# Nanobody mutations against a DUF4258 protein

The target is a DUF4258 domain-containing protein from Rhizobiaceae.

Target sequence: MSNVVDFGARESEQPKKMSRGEFQKLVRDFTINGKVQYTRHAKQDHPERKITTTMIRNCLLKGTVIIDPIIDIKGNWKADVHRHGAGQELTVPVAIIWEKHVLVISAM

Starting nanobody, numbered sequentially along the chain: EVQLVESGGGLVQTGDSLRLSCAASGSVFSSNDMAWFRQAPGKQRELVARVDRDGRTGYADFAKVRFTISRDTAKQTVYLQMSSLRPEDTAVYYCAVLRYLIYYWGQGTQVTVSS

Modelled complex:
């Protein structure tokens, strides 16, 4: 995968096909490198459900993409990263902002 | 309060079709991703299909050809159209809503496919 945008040349295009494995690797690589952004969530207070960024990061690092990624309405590759756990299952919808970062869409 | 009410399950034969329905309360329906999960005896609950708030759909590999998820915003209902059913599809099917990164689902509806 190329992350390079050449000055005076064509910009790198996001791929037209994306496997679950490719998406998952990109999410993990971005997450390891601290390239994760979050949308604001609609505020709703539920005291037993405080989900932290640490929990989200663990899901992105250790979870799996269980259905094929799709192109969302904004033109980005999007999938859900899901992690089964004994205490809590998380499903984190994420988009890849090509060559920039992973965007967590429905955080908190 | 969010309520999810599944219906349409039953006993059918291999090769039959069924349509499952899920009625959801209005404010939750329009703002959240919705999904169908299933759980067969002795197995973990697994995603079957999902539809996001923008209407885009996704499917597990086993469901891609045989199942269709859809939503009817006017009726606040999510459907799962299942065709070419097999004994392996026998499970409790759960409608679910994704809120704050956690799926909430109802009591489920039993689908039993006999050979």
């Amino acid at each position: 995968m190329s992350n390079v945008v050449d000055f005076g040349a064509r910009e790198s295009e996001q791929p037209k096909k994306m496997s679950r494995g490719e998406f998952q690797k990109l999410v993990r690589d971005f997450t390891i490198n601290g390239k994760v952004q979050y949308t604001r969530h609609a505020k709703q207070d539920h005291p037993e459900r405080k989900i932290t960024t640490t929990m989200i990061r663990n899901c992105l690092l250790k979870g799996t993409v269980i259905i094929d990624p799709i192109i969302d309405i904004k033109g980005n590759w999007k999938a859900d990263v899901h992690r089964h756990g004994a205490g809590q299952e998380l499903t984190v919808p994420v988009a890849i902002i090509w060559e920039k970062h992973v965007l967590v869409i429905s955080a908190m | 309060e969010v309520q999810l009410v599944e219906s349409g399950g039953g006993l059918v034969q291999t090769g039959d079709s069924l349509r499952l329905s899920c009625a959801a309360s209005g404010s939750v329906f329009s703002s959240n991703d919705m999904a169908w999960f299933r759980q067969a005896p002795g197995k973990q609950r697994e995603l079957v299909a999902r539809v996001d708030r923008d209407g885009r759909t996704g499917y597990a590999d086993f469901a891609k050809v045989r199942f269709t998820i859809s939503r009817d915003t006017a009726k606040q209902t999510v459907y799962l159209q299942m065709s070419s059913l097999r004994p392996e599809d026998t499970a409790v099917y759960y409608c679910a809503v994704l809120r704050y990164l956690i799926y909430y689902w109802g009591q489920g509806t039993q689908v039993t496919v006999s050979s």

Every structure and binding effect described here is computed, and none is measured.

## The CDR3 loop

What does Tyr104Asn do to the starting design, our first reference, whose Tyr104 only grazes target Arg49?

Prediction: The variant scores above the start and becomes the reference. Asn104 makes no lasting contact with the target, so the contacts leave the gain unexplained.

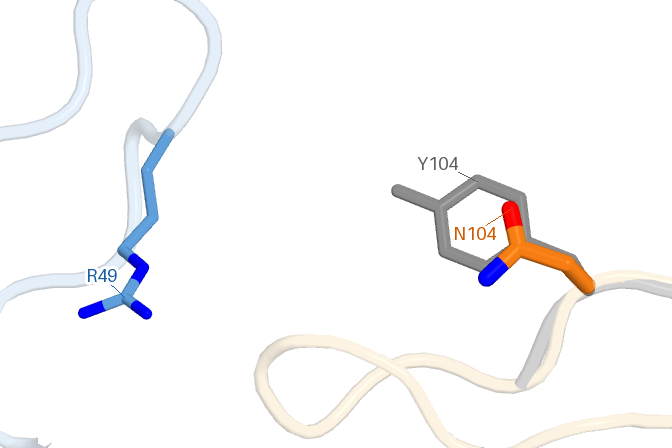
Tyr104Asn near target Arg49, with the old side chain gray, the new one orange and target residues blue. Only one of the repeated predictions is pictured each time, with dashes for its possible hydrogen bonds; a bond that most other predictions lack is treated as absent in the text.

What about Tyr100Ala, which removes a ring that rests against target Arg49?

Prediction: It is expected to hurt badly, and Tyr100 stays. Ala100 touches target His46 instead, and binder Leu98 loses target Thr91. A methyl group probably cannot replace a broad ring lying along arginine.

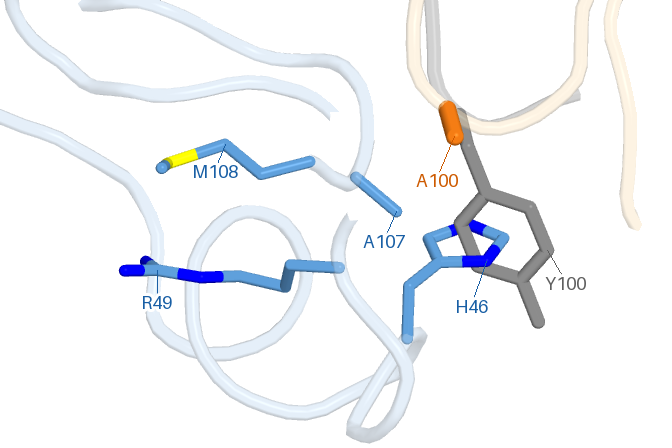
Tyr100Ala with target His46, Arg49, Ala107 and Met108.

## The CDR2 loop

Binder Asp54 just brushes target Ile73. How does Asp54Trp fare?

Prediction: It scores far below the reference and is dropped. No reliable binding pose emerges, perhaps because the bulky indole does not fit or the loop needs aspartate to turn.

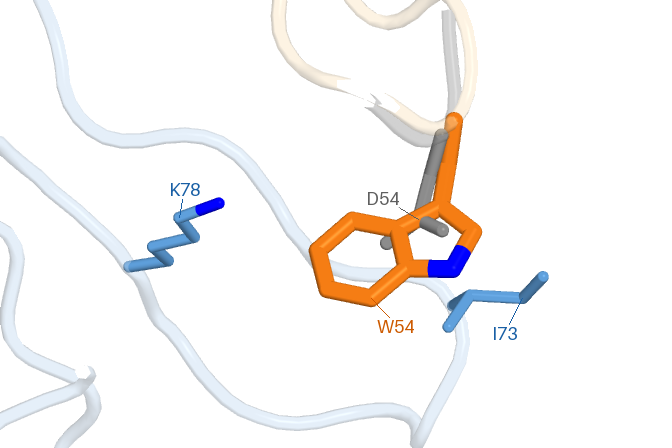
Asp54Trp laid onto the reference pose, with target Ile73 and Lys78.

Binder Arg56 lies against target Ile70, Asp72 and Ile73 and hydrogen-bonds to the Ile71 backbone. What follows from Arg56Leu?

Prediction: The variant is predicted to bind more tightly and becomes the reference. Leu56 keeps target Ile70 and Asp72 but gives up the hydrogen bond, while binder Asp54 takes over Ile73. Binder Leu98 and Leu101 lose target Thr91 and Ile51, respectively. A nonpolar side chain may suit this isoleucine-rich stretch well enough to outweigh those losses.

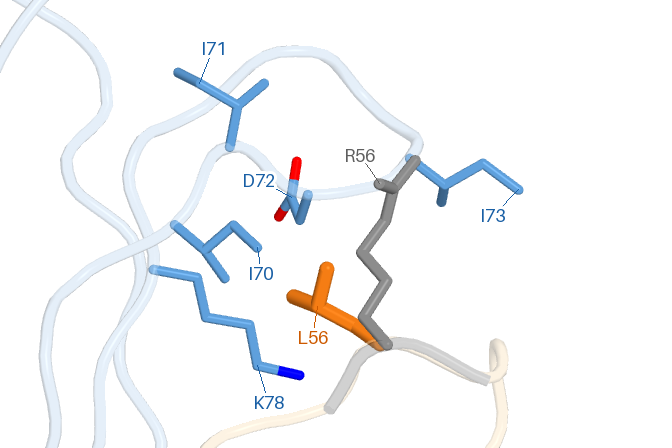
Arg56Leu with target Ile70, Ile71, Asp72 and Ile73.

With Leu56 now against target Ile70 and Asp72, what does Leu56Thr do?

Prediction: It underperforms severely in silico, so Leu56 remains. The binder cannot be placed with confidence. Threonine, shorter and polar, probably lacks the hydrocarbon reach that leucine and arginine share.

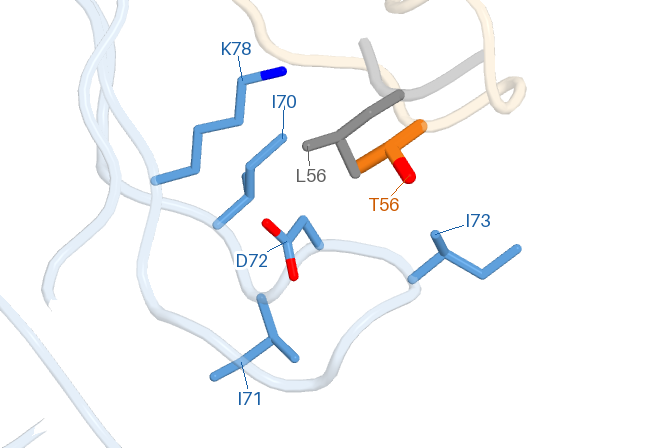
Leu56Thr with target Ile70, Ile71, Asp72 and Ile73.

## The target's strands and neighboring loops

In CDR3, Leu101 contacts target Ile56 and Val92, and its backbone hydrogen-bonds to that of Thr91. What is the effect of Leu101Thr?

Prediction: It is predicted to diminish binding sharply and is discarded. Thr101 retains the hydrogen bond and Val92 but loses Ile56. Binder Tyr100 loses target Met108, while binder Arg50 settles against target Asp80 and nears the like-charged Lys78. The backbone bond seems insufficient without nonpolar bulk reaching the helix that bears Ile56.

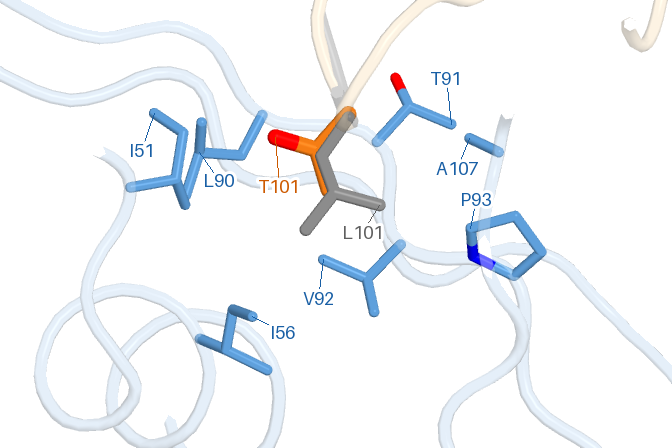
Leu101Thr with target Ile56, Thr91, Val92 and Pro93.

Asp33 in CDR1 sits near another negative charge, target Asp80. What comes of Asp33Asn?

Prediction: It scores about level with the reference, which keeps Asp33. Asn33 only skims target Pro93. Removing the charge brings no clear benefit, suggesting that any repulsion costs little.

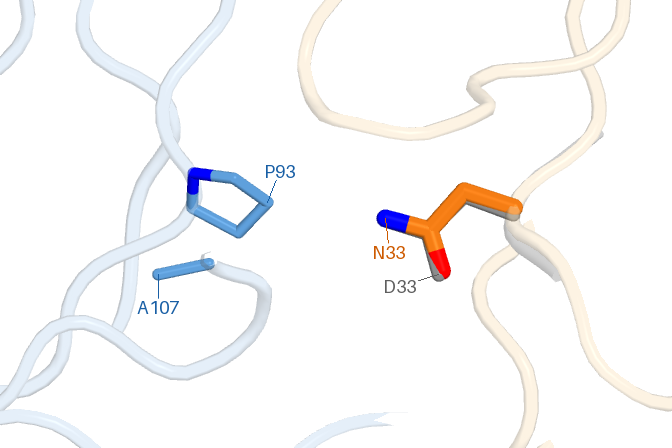
Asp33Asn with target Pro93 and Ala107.

How does Leu56Pro affect the CDR2 residue that meets target Ile70 and Asp72?

Prediction: The variant is predicted to bind far more weakly and is set aside. Its pose is uncertain. Like threonine, proline has little reach, and its ring may also distort the backbone.

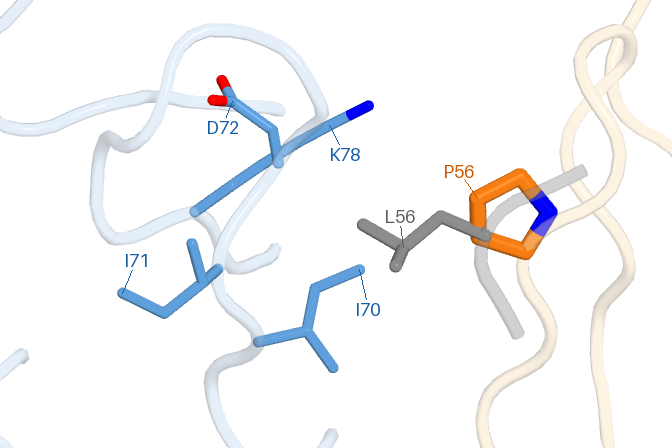
Leu56Pro with target Ile70, Ile71, Asp72 and Lys78.

Ser31 in CDR1 lightly touches target Ala107 and Met108. What does Ser31Asn change?

Prediction: Computed binding is essentially unchanged, and Ser31 stays. Asn31 makes the same faint contacts, as might be expected of small polar residues at the rim of an interface.

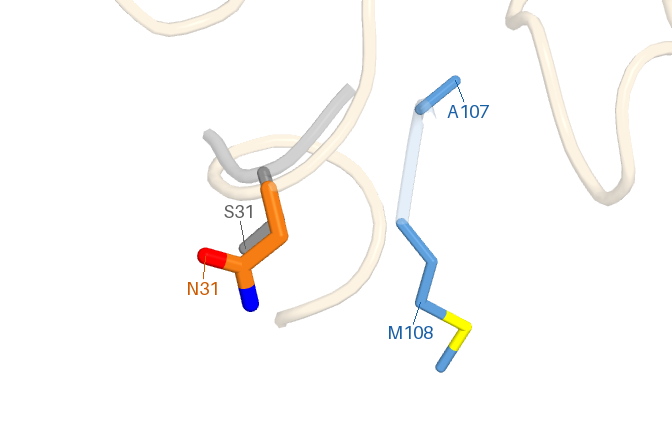
Ser31Asn with target Ala107 and Met108.

What happens with Leu101Gly, which removes the CDR3 side chain touching target Ile56 and Val92?

Prediction: It scores far below the reference and is not kept. No convincing pose is found. Glycine probably leaves the nonpolar patch empty and loosens the backbone that pairs with target Thr91.

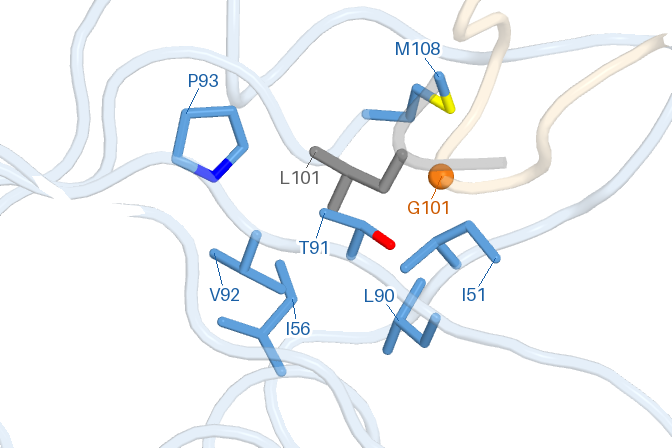
Leu101Gly with target Ile56, Thr91, Val92 and Pro93.

Leu98, also in CDR3, leans on target Pro93. How does Leu98Gly compare?

Prediction: It is expected to hurt greatly, leaving the reference as it is. The binder's position becomes unclear, plausibly because glycine both removes the contact with proline and makes the loop more flexible.

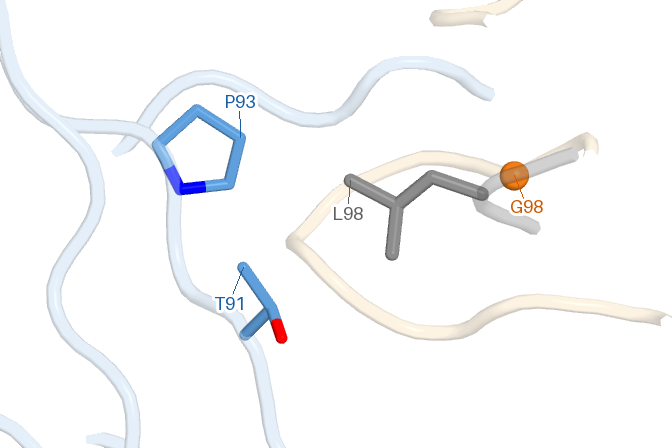
Leu98Gly overlaid on the reference pose, with target Thr91 and Pro93.

What does Leu98Pro do at the same contact with target Pro93?

Prediction: It underperforms by a wide margin in silico, and Leu98 is retained. There is no dependable pose. Proline is nonpolar and rigid, so neither property alone appears to substitute for leucine's shape.

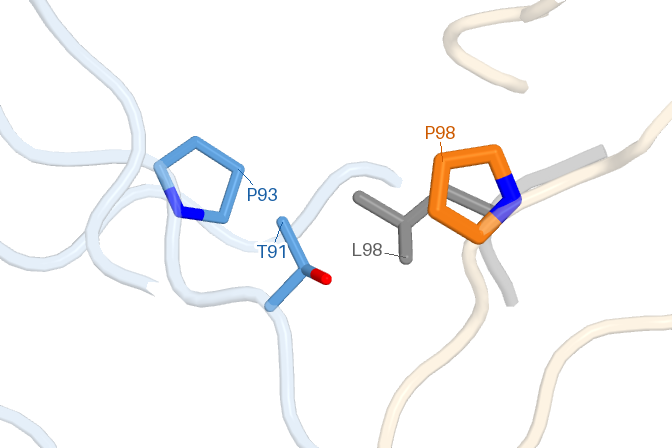
Leu98Pro overlaid on the reference pose, with target Thr91 and Pro93.

## The target's C-terminal segment and the Thr91 strand

Arg53 in CDR2 makes only glancing contact with target Ser106 and Ala107. What results from Arg53Phe?

Prediction: It performs much like the reference in silico and is not adopted. Phe53 rests on target Ile105, but this nonpolar contact brings no evident net gain.

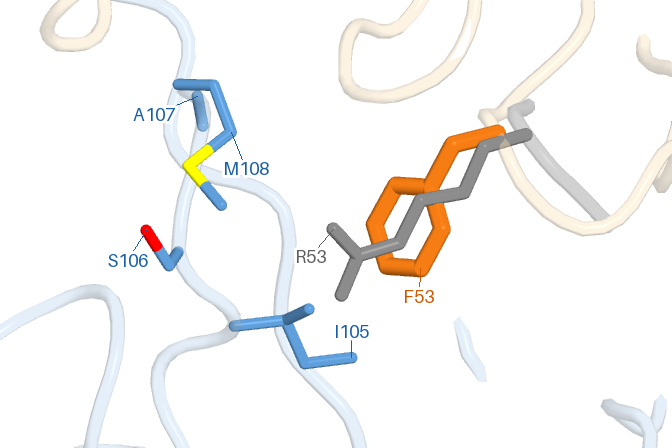
Arg53Phe with target Ile105, Ser106, Ala107 and Met108.

Binder Leu101 still touches target Ile56 and Val92 and pairs with the Thr91 backbone. How does Leu101Phe fare?

Prediction: It is predicted to boost binding and becomes the reference. Phe101 keeps those interactions and adds packing against target Thr91, Pro93, Val104 and Ser106, while binder Leu98 regains Thr91. The ring probably fills a largely nonpolar hollow that leucine fills partly, and threonine and glycine poorly. Binder Arg50 and Tyr100 change contacts just as with Leu101Thr, so those shifts are unlikely to explain the gain.

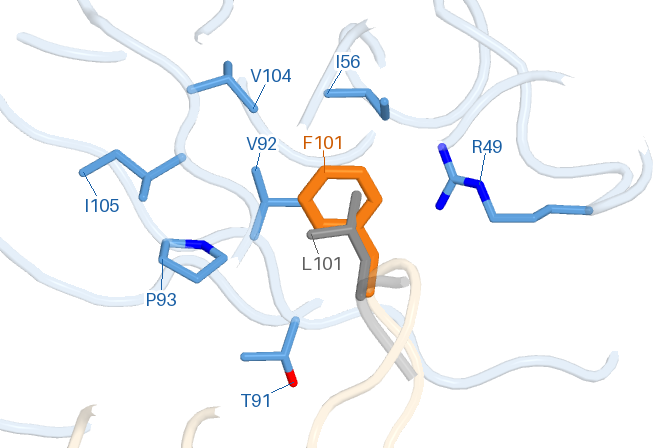
Leu101Phe with target Ile56, Thr91, Val92, Pro93 and Val104.

Binder Leu98 now contacts both Thr91 and Pro93 of the target. What about Leu98Ile?

Prediction: The variant is predicted to bind much more weakly, so Leu98 stays. No trustworthy pose results. Isoleucine matches leucine in size but branches nearer the backbone. Together with glycine and proline, it suggests that this site depends on precise shape.

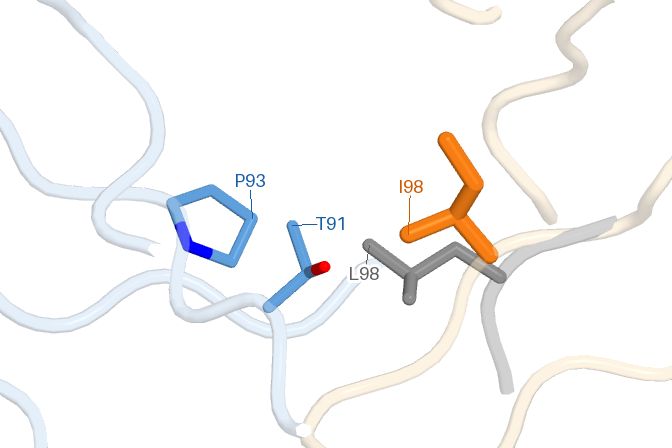
Leu98Ile laid onto the reference pose, with target Thr91 and Pro93.

In the current reference, Arg53 lies against target Ala107. What does Arg53Asn do?

Prediction: It scores on a par with the reference, and Arg53 remains. Asn53 has no persistent target contact. Binder Ile102 gains target Leu90, while binder Asn32 and Leu47 lose target Ala107 and Ile66, respectively. With arginine, phenylalanine and asparagine faring alike, position 53 seems to contribute little.

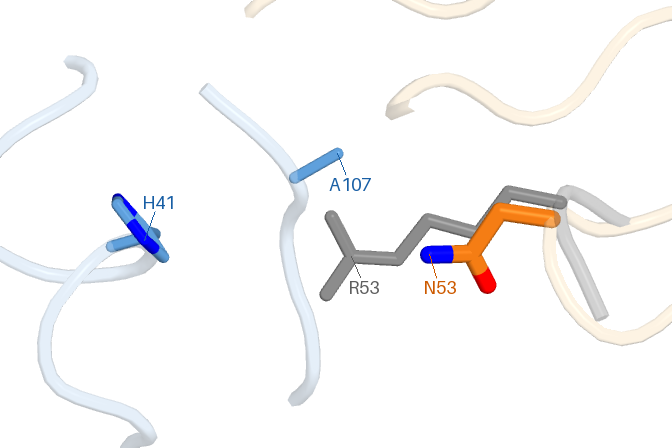
Arg53Asn with target His41 and Ala107.

## The whole interface

The best design overall carries Tyr104Asn, Arg56Leu and Leu101Phe. It scores far above the start, and its interface is modelled with confidence.

Final sequence: EVQLVESGGGLVQTGDSLRLSCAASGSVFSSNDMAWFRQAPGKQRELVARVDRDGLTGYADFAKVRFTISRDTAKQTVYLQMSSLRPEDTAVYYCAVLRYFIYNWGQGTQVTVSS

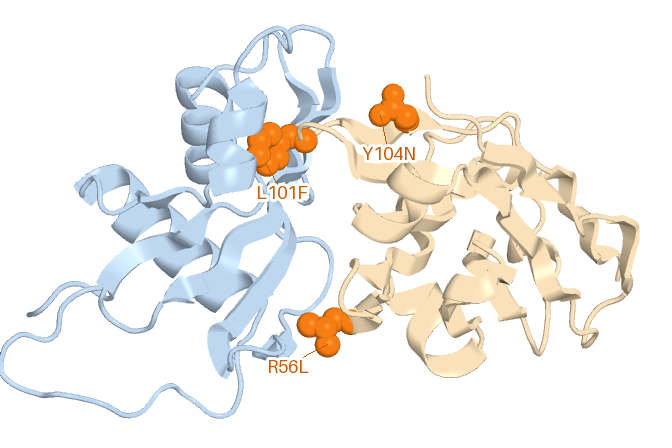
The final complex, with the target pale blue, the binder pale orange and side chains that differ from the start as orange spheres.

The predictions favor a binder anchored by CDR3 on the target strand from Thr91 to Pro93. Position 101 does best with a large nonpolar ring that reaches target Ile56 and Val104 while its backbone pairs with Thr91. Position 98 prefers leucine to every alternative tried, and position 100 prefers tyrosine to alanine beside target Arg49. In CDR2, leucine suits position 56, against the strand bearing target Asp72.

Salt bridges link binder Arg50, Asp52, Asp61 and Lys64 to target Asp80, Lys78, Arg20 and Asp68, respectively, though no variant tests their importance. Binder positions 31, 33 and 53 tolerate the mutations tried, and 104 does better as asparagine without a steady contact.

The predictions argue against shrinking binder residues 100 or 101, putting threonine or proline at 56, placing tryptophan at 54, or reshaping Leu98, even to isoleucine.